Scientist: The target is ferrous iron transport protein A from Oscillatoriales: MNTNTYLRNLAVGCRGRVVGYEMVSGGYTGRLISMGLTPGTEFTLTRHMPLGGCVEIEVQGCNLSLRKHEADALCIEEVDEESTDIEFYN

The starting antibody Fv, numbered sequentially along each chain, with H: and L: marking its residues and target residues left unprefixed, is: VH: QVQLVQSGAEVKKPGSSVKVSCKASGGTIRKMSISWVRQAPGQGLEWMGWIRAKFGRANYAQKFQGRVIITADESSNTAYMELNSLKSEDTAVYYCAKMPLVRGSDPDGISIRLIGIWGQGTMVTVSS VL: DIVLTQTPLSLPVSLGDQASISCRSSQSLLLSDGDSNLHWYLQKPGQSPKLLIYKASNRASGVPDRFSGSGSGTDFTLKISRVEAEDLGVYFCSQYLSVRSITFGAGTKLELK

In silico complex, binder last:
Amino acid sequence: MNTNTYLRNLAVGCRGRVVGYEMVSGGYTGRLISMGLTPGTEFTLTRHMPLGGCVEIEVQGCNLSLRKHEADALCIEEVDEESTDIEFYN
Amino acid sequence: QVQLVQSGAEVKKPGSSVKVSCKASGGTIRKMSISWVRQAPGQGLEWMGWIRAKFGRANYAQKFQGRVIITADESSNTAYMELNSLKSEDTAVYYCAKMPLVRGSDPDGISIRLIGIWGQGTMVTVSS
Amino acid sequence: DIVLTQTPLSLPVSLGDQASISCRSSQSLLLSDGDSNLHWYLQKPGQSPKLLIYKASNRASGVPDRFSGSGSGTDFTLKISRVEAEDLGVYFCSQYLSVRSITFGAGTKLELK
């Protein structure tokens, strides 16, 4: 079990799963639930929007746009571990 | 040290298909994302698509949607790009490249992707 | 799609000159953490492209310190403080904003006068 992670920590193309909601940001839980983002829901992060800190995710073929405060209220886990090795100039 | 070694040059007729291979060494393709980029003679770089081998799902540039198939085979540690309905405009060097994640440095940091190590390229010539 | 516009397209130099290459993005590449999603590659003659700079200003390991990147948002610059023969080739800027959009600038050819 990894430590808590948020959408801001995922790179474009990473897959994640909803595990819960940030307790101190509880004002957004109802909205996240109404959007279908409940524990166990899997998604793909598809875009980091340049302005406003919004993110776009794909859930079951549908695109959802989350504002920064909504995205920060969603606790997730990564469903994949990718290589982080960067090839160097030589 | 990760290396990507591509299949050899091909000469094709218009209307045919080509399938280029990209074999990884120094790492397991299951842990990689592989991008395909082409470069027509004397021209710039054009991104075609990428695949996360673990999930088998490819993402395609809109220009190539419907014409390109990107796949990966974990048992041979190899990614593939197949381009269908070839035209003379498809004459180019085709590259595969690994796309590493760059993690944010703190809990608030944004992780990104970039294109890292590239294969040596595969020349595909389409001529009548 | 995000368009990356490089200037100049050709940059003739003498060895030892300072060189400066510009990349302008049609949309901001600024991320909410203050970094910019803009990267630089060098393609030497007859070779595959190689990463030089990532996130606008970070040199990849092994890249000489005569290379520096700067800029944020929409306007970016790659500088070479003293051009060496091994620096000749075509320089590309690149961005990766979404799963369906990776774009490159048209390239800047650094060549001898």

Colleague: Every structure and binding outcome here is a computed prediction, not a measurement.

Scientist: After H:aspartate 106 to threonine, does the antibody bind more or less avidly?

Colleague: Apparently neither; predicted binding is about the same. This CDR-H3 aspartate only grazes Asn9, and threonine finds no lasting partner, so the charge seems dispensable. The starting design remains the running best.

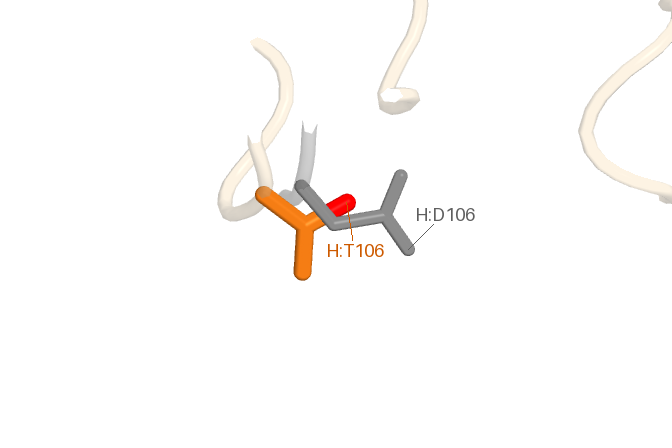
H:aspartate 106 to threonine, with the old side chain gray and the new orange; target residues, otherwise blue, are too distant to appear. In every panel, a dashed line is a polar contact in that particular model; only those that persist from model to model count as bonds in the text.

Scientist: Does H:arginine 52 to serine improve recognition?

Colleague: No, predicted recognition worsens. In CDR-H2, H:Arg52 forms salt bridges with Asp80 and Glu82 and hydrogen bonds to the Glu81 backbone. Serine lacks both the charge and the reach, which probably explains the loss, though the variant cannot be placed reliably.

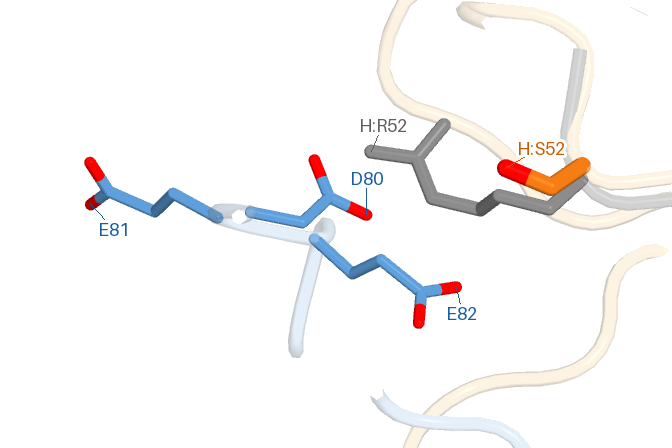
H:arginine 52 to serine, overlaid on the earlier pose beside Asp80, Glu81 and Glu82.

Scientist: Predict how H:proline 100 to valine affects complex formation.

Colleague: It is predicted to be disfavoured. H:Pro100 rests against Ile86, whereas valine's contacts are uncertain. Both are nonpolar, so what goes missing may be proline's restraint on the CDR-H3 backbone.

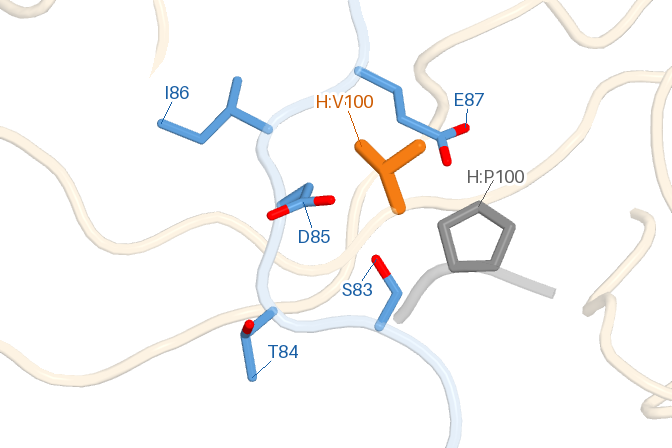
H:proline 100 to valine, with target residues Ser83 through Glu87.

Scientist: Tell me if H:arginine 52 to methionine compromises binding.

Colleague: Yes, predicted binding is compromised. No dependable pose emerges, but methionine offers much of arginine's length with no way to form its salt bridges. Reach alone appears insufficient.

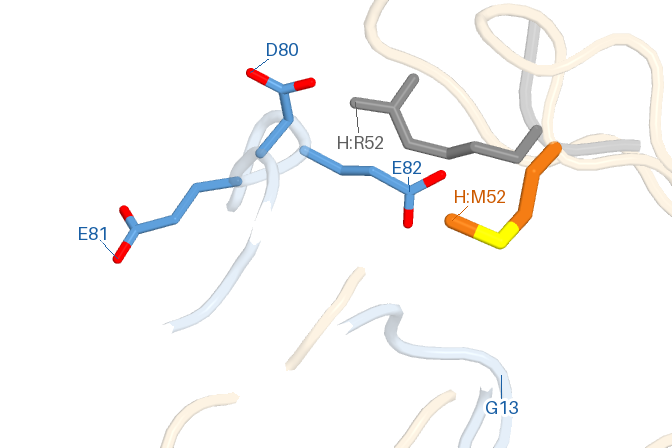
H:arginine 52 to methionine, with Gly13, Asp80, Glu81 and Glu82.

Scientist: Is H:arginine 52 to isoleucine favourable or unfavourable?

Colleague: Unfavourable, by prediction, and again the binding geometry is unresolved. A branched hydrocarbon has little to offer Asp80 and Glu82. With serine and methionine also falling short, the positive charge is probably what matters, and arginine stays.

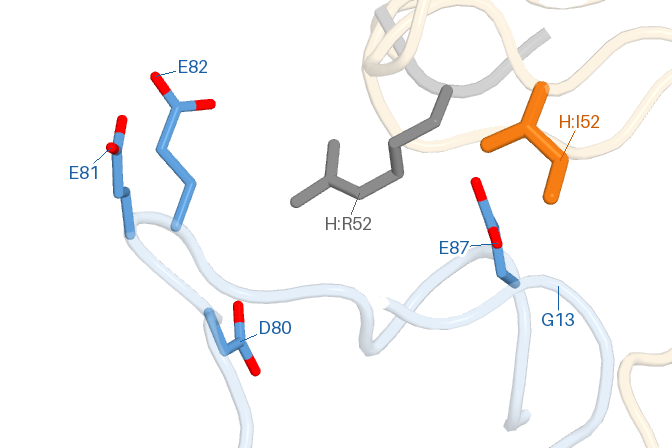
H:arginine 52 to isoleucine, with Gly13, Asp80, Glu81, Glu82 and Glu87.

Scientist: Is H:serine 33 to arginine harmful or helpful to the complex?

Colleague: Harmful, as modelled. H:Ser33 in CDR-H1 hydrogen bonds to Glu82. Arginine might seem a natural partner, but H:Arg52 and H:Arg113 already engage that glutamate. Another large cation may crowd them, although there is no trustworthy pose to confirm it.

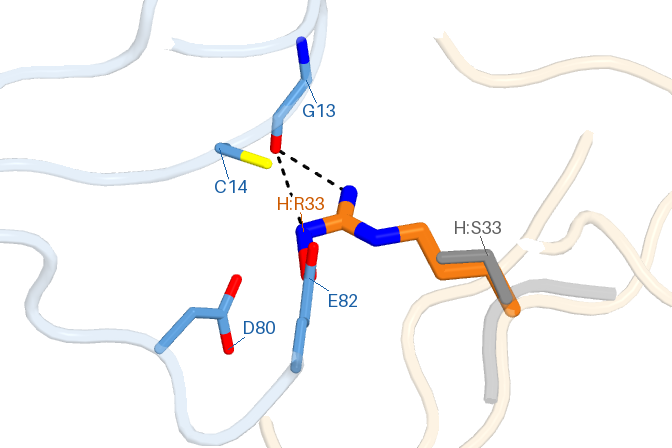
H:serine 33 to arginine, with Gly13, Cys14, Asp80 and Glu82.

Scientist: After L:serine 98 to aspartate, is binding more or less avid?

Colleague: Far more avid, the prediction suggests. In CDR-L3, serine simply lies against Arg47. Aspartate preserves that packing and adds a salt bridge, the likely source of the gain. Elsewhere, H:Ser111 gains a backbone hydrogen bond with Asn9, while H:Lys98 loses its bridge to Glu87. This design becomes the running best.

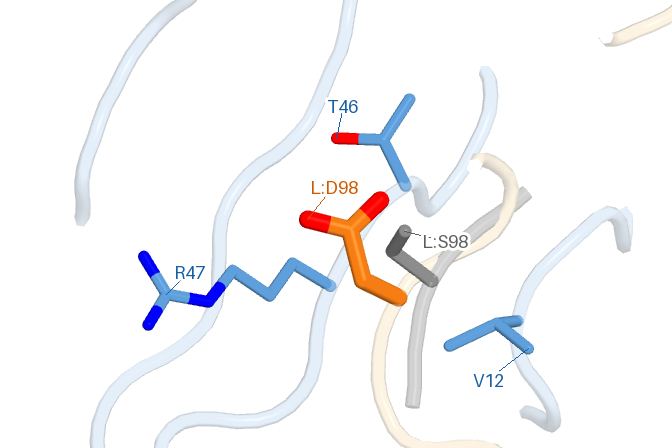
L:serine 98 to aspartate, with Val12, Thr46 and Arg47.

Scientist: Does H:glycine 109 to serine confer better recognition?

Colleague: No, recognition is predicted to worsen. Both residues hydrogen bond to Asn9 through their backbone, so the contacts don't explain it. Perhaps this stretch of CDR-H3 needs glycine's conformational freedom.

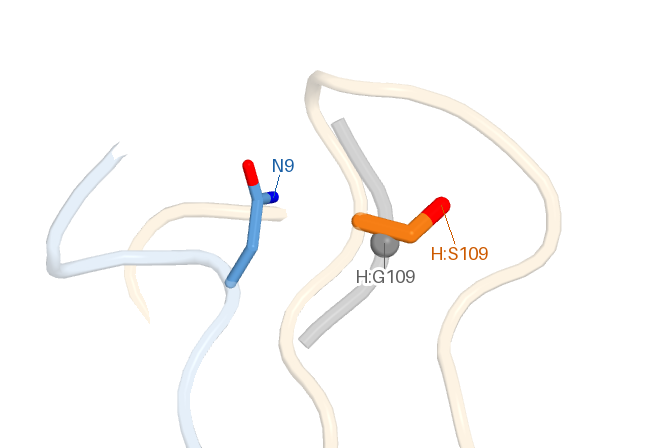
H:glycine 109 to serine, with Asn9.

Scientist: What should H:isoleucine 110 to threonine do to complex formation?

Colleague: It is predicted to favour it. The CDR-H3 isoleucine only brushes Arg8, Asn9, Leu10 and His48 in the running best. Threonine hydrogen bonds to the Arg8 backbone and settles against His48, which L:Leu31 now touches too. A small side chain with a hydroxyl seems better suited to this exposed backbone, and the mutation is carried forward.

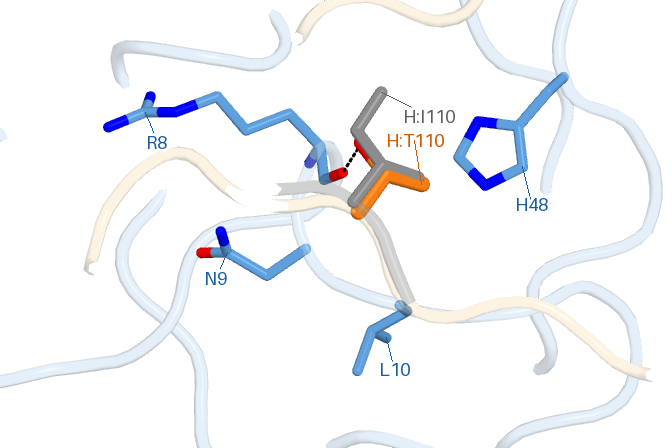
H:isoleucine 110 to threonine, with Arg8, Asn9, Leu10 and His48.

Scientist: Does H:glycine 109 to leucine compromise binding?

Colleague: Yes, and the predicted loss is large. Glycine's backbone hydrogen bond to Asn9 gives way to a glancing contact. H:Asp108 also loses its salt bridge with Arg8, and H:Ser111 a hydrogen bond to the Asn9 backbone. Since even serine hurts here, leucine's bulk plausibly distorts the loop. Glycine stays.

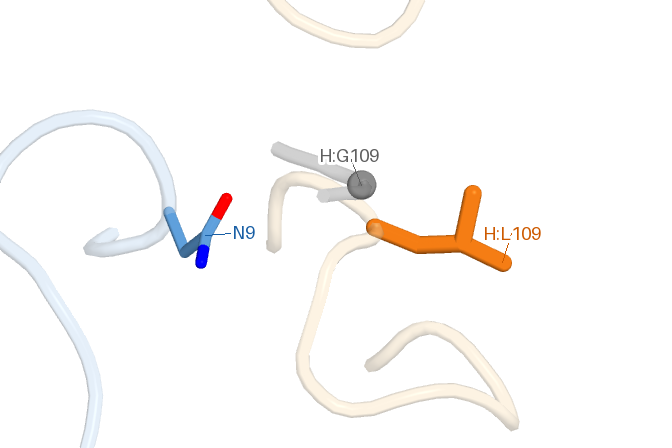
H:glycine 109 to leucine, with Asn9.

Scientist: State whether L:tyrosine 96 to phenylalanine is favourable or unfavourable.

Colleague: Favourable for predicted binding. Either ring in this CDR-L3 position sits against Val12, and dropping the hydroxyl may suit that nonpolar neighbour. The effect could also be indirect: H:Ser111 and L:Ser32 gain hydrogen bonds to the backbones of Ala11 and Arg8, respectively, while H:Leu101 leaves Cys14. Phenylalanine joins the running best.

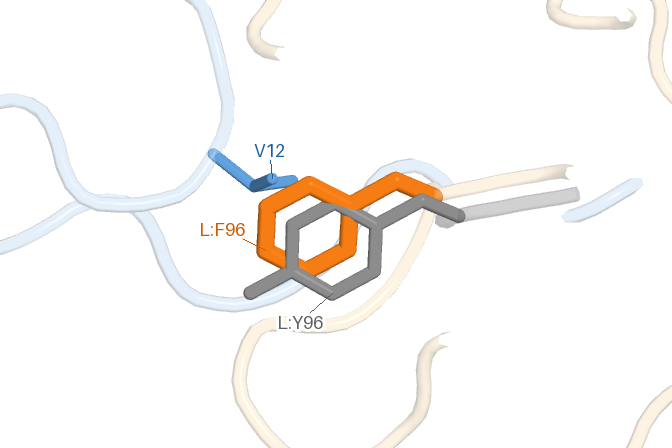
L:tyrosine 96 to phenylalanine, with Val12.

Scientist: Does L:isoleucine 102 to tyrosine harm or help the complex?

Colleague: It helps, according to the prediction. Neither CDR-L3 residue makes sustained contact with the target. However, framework residues L:Leu51 and L:Tyr54 now meet Phe88, while hydrogen bonds from H:Ser33 to Glu82 and H:Ser111 to Ala11 disappear. The larger ring may adjust how the variable domains sit together, though that is conjecture. The mutation is kept.

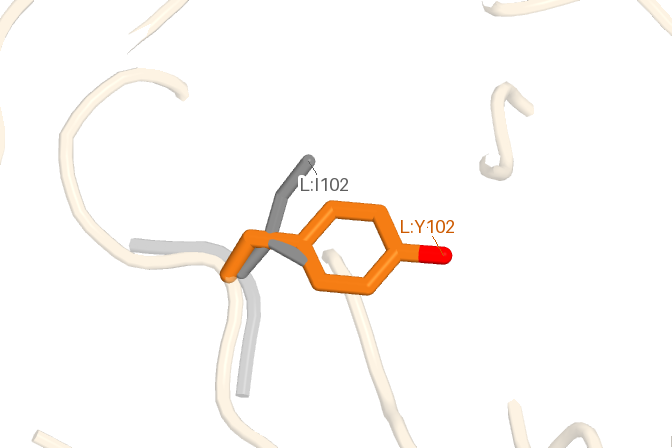
L:isoleucine 102 to tyrosine, with no target residue near enough to show.

Scientist: With H:arginine 113 to glutamate, does the antibody bind more or less avidly?

Colleague: Less avidly, as computed. H:Arg113 in CDR-H3 hydrogen bonds to the Val12 backbone and pairs with Glu82; glutamate merely skims Ala11 and Val12. H:Arg52 also loses its salt bridges to Asp80 and Glu82, suggesting that the reversed charge repels this acidic segment. Arginine is retained.

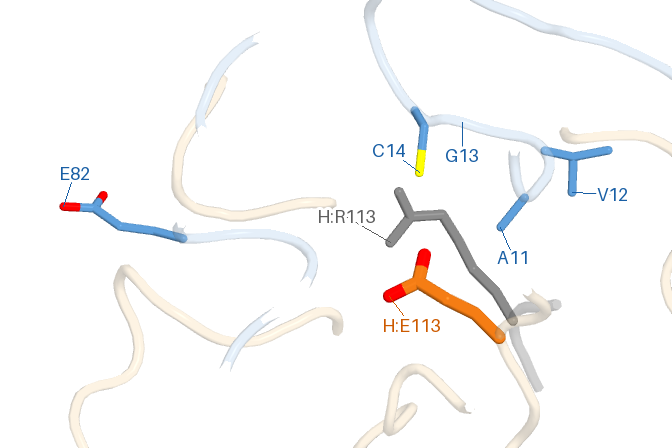
H:arginine 113 to glutamate, with Ala11 through Cys14 and Glu82.

Scientist: Does L:phenylalanine 96 to leucine improve recognition?

Colleague: No, modelled recognition worsens. Leucine still contacts Val12, but L:Tyr54 parts from Phe88 and H:Lys98 from Glu87, even as H:Ser33 regains Glu82. Phenylalanine outperforms both tyrosine and leucine, so an aromatic ring without a hydroxyl seems to fit best, and it stays.

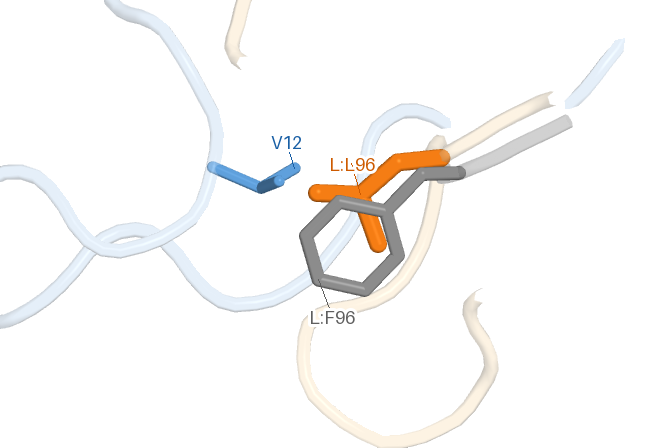
L:phenylalanine 96 to leucine, with Val12.

Scientist: Predict the effect of H:proline 107 to arginine on complex formation.

Colleague: It is predicted to be essentially unaffected. This CDR-H3 proline hardly reaches Asn9. Arginine hydrogen bonds to it, but through the backbone, leaving the new charge without a target partner, which may be why little changes. The running best keeps proline.

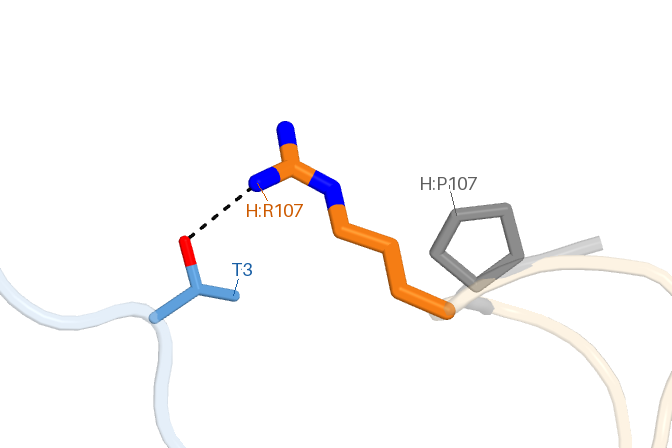
H:proline 107 to arginine, with Thr3.

Scientist: Which design is best overall?

Colleague: The one combining L:serine 98 to aspartate, H:isoleucine 110 to threonine, L:tyrosine 96 to phenylalanine and L:isoleucine 102 to tyrosine. It is predicted to bind far better than the start, with a confidently modelled interface.

Its sequence is: VH: QVQLVQSGAEVKKPGSSVKVSCKASGGTIRKMSISWVRQAPGQGLEWMGWIRAKFGRANYAQKFQGRVIITADESSNTAYMELNSLKSEDTAVYYCAKMPLVRGSDPDGTSIRLIGIWGQGTMVTVSS VL: DIVLTQTPLSLPVSLGDQASISCRSSQSLLLSDGDSNLHWYLQKPGQSPKLLIYKASNRASGVPDRFSGSGSGTDFTLKISRVEAEDLGVYFCSQFLDVRSYTFGAGTKLELK

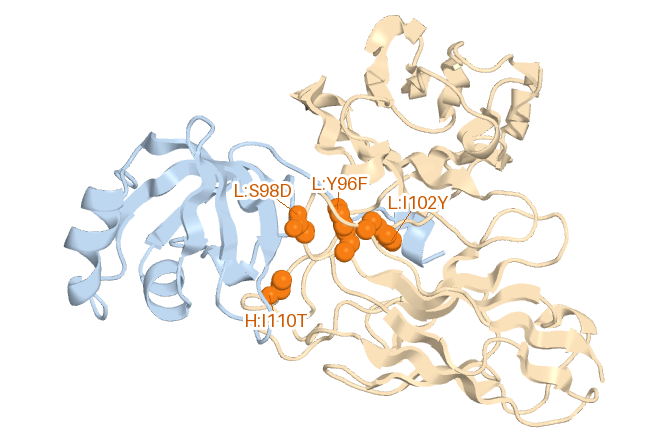
The final complex, with the target pale blue, the antibody pale orange and the mutated side chains as orange spheres.

Scientist: What does this target want from a binder?

Colleague: The predictions favour matching charges patch by patch: arginines at H:52 and H:113 facing the acidic Asp80 and Glu82 region, and aspartate at L:98 facing Arg47. Along Arg8 and Asn9, they favour glycine at H:109 and a small hydrogen-bonding side chain, threonine, at H:110. They also prefer phenylalanine at L:96 against Val12, and tyrosine at L:102, which may indirectly support hydrophobic packing around Phe88.

They argue against neutralising H:Arg52, reversing the charge of H:Arg113, putting arginine at H:33, adding a side chain at H:109 or trading H:Pro100 for valine. The mutations at H:106 and H:107, where the original residues scarcely meet the target, make little predicted difference.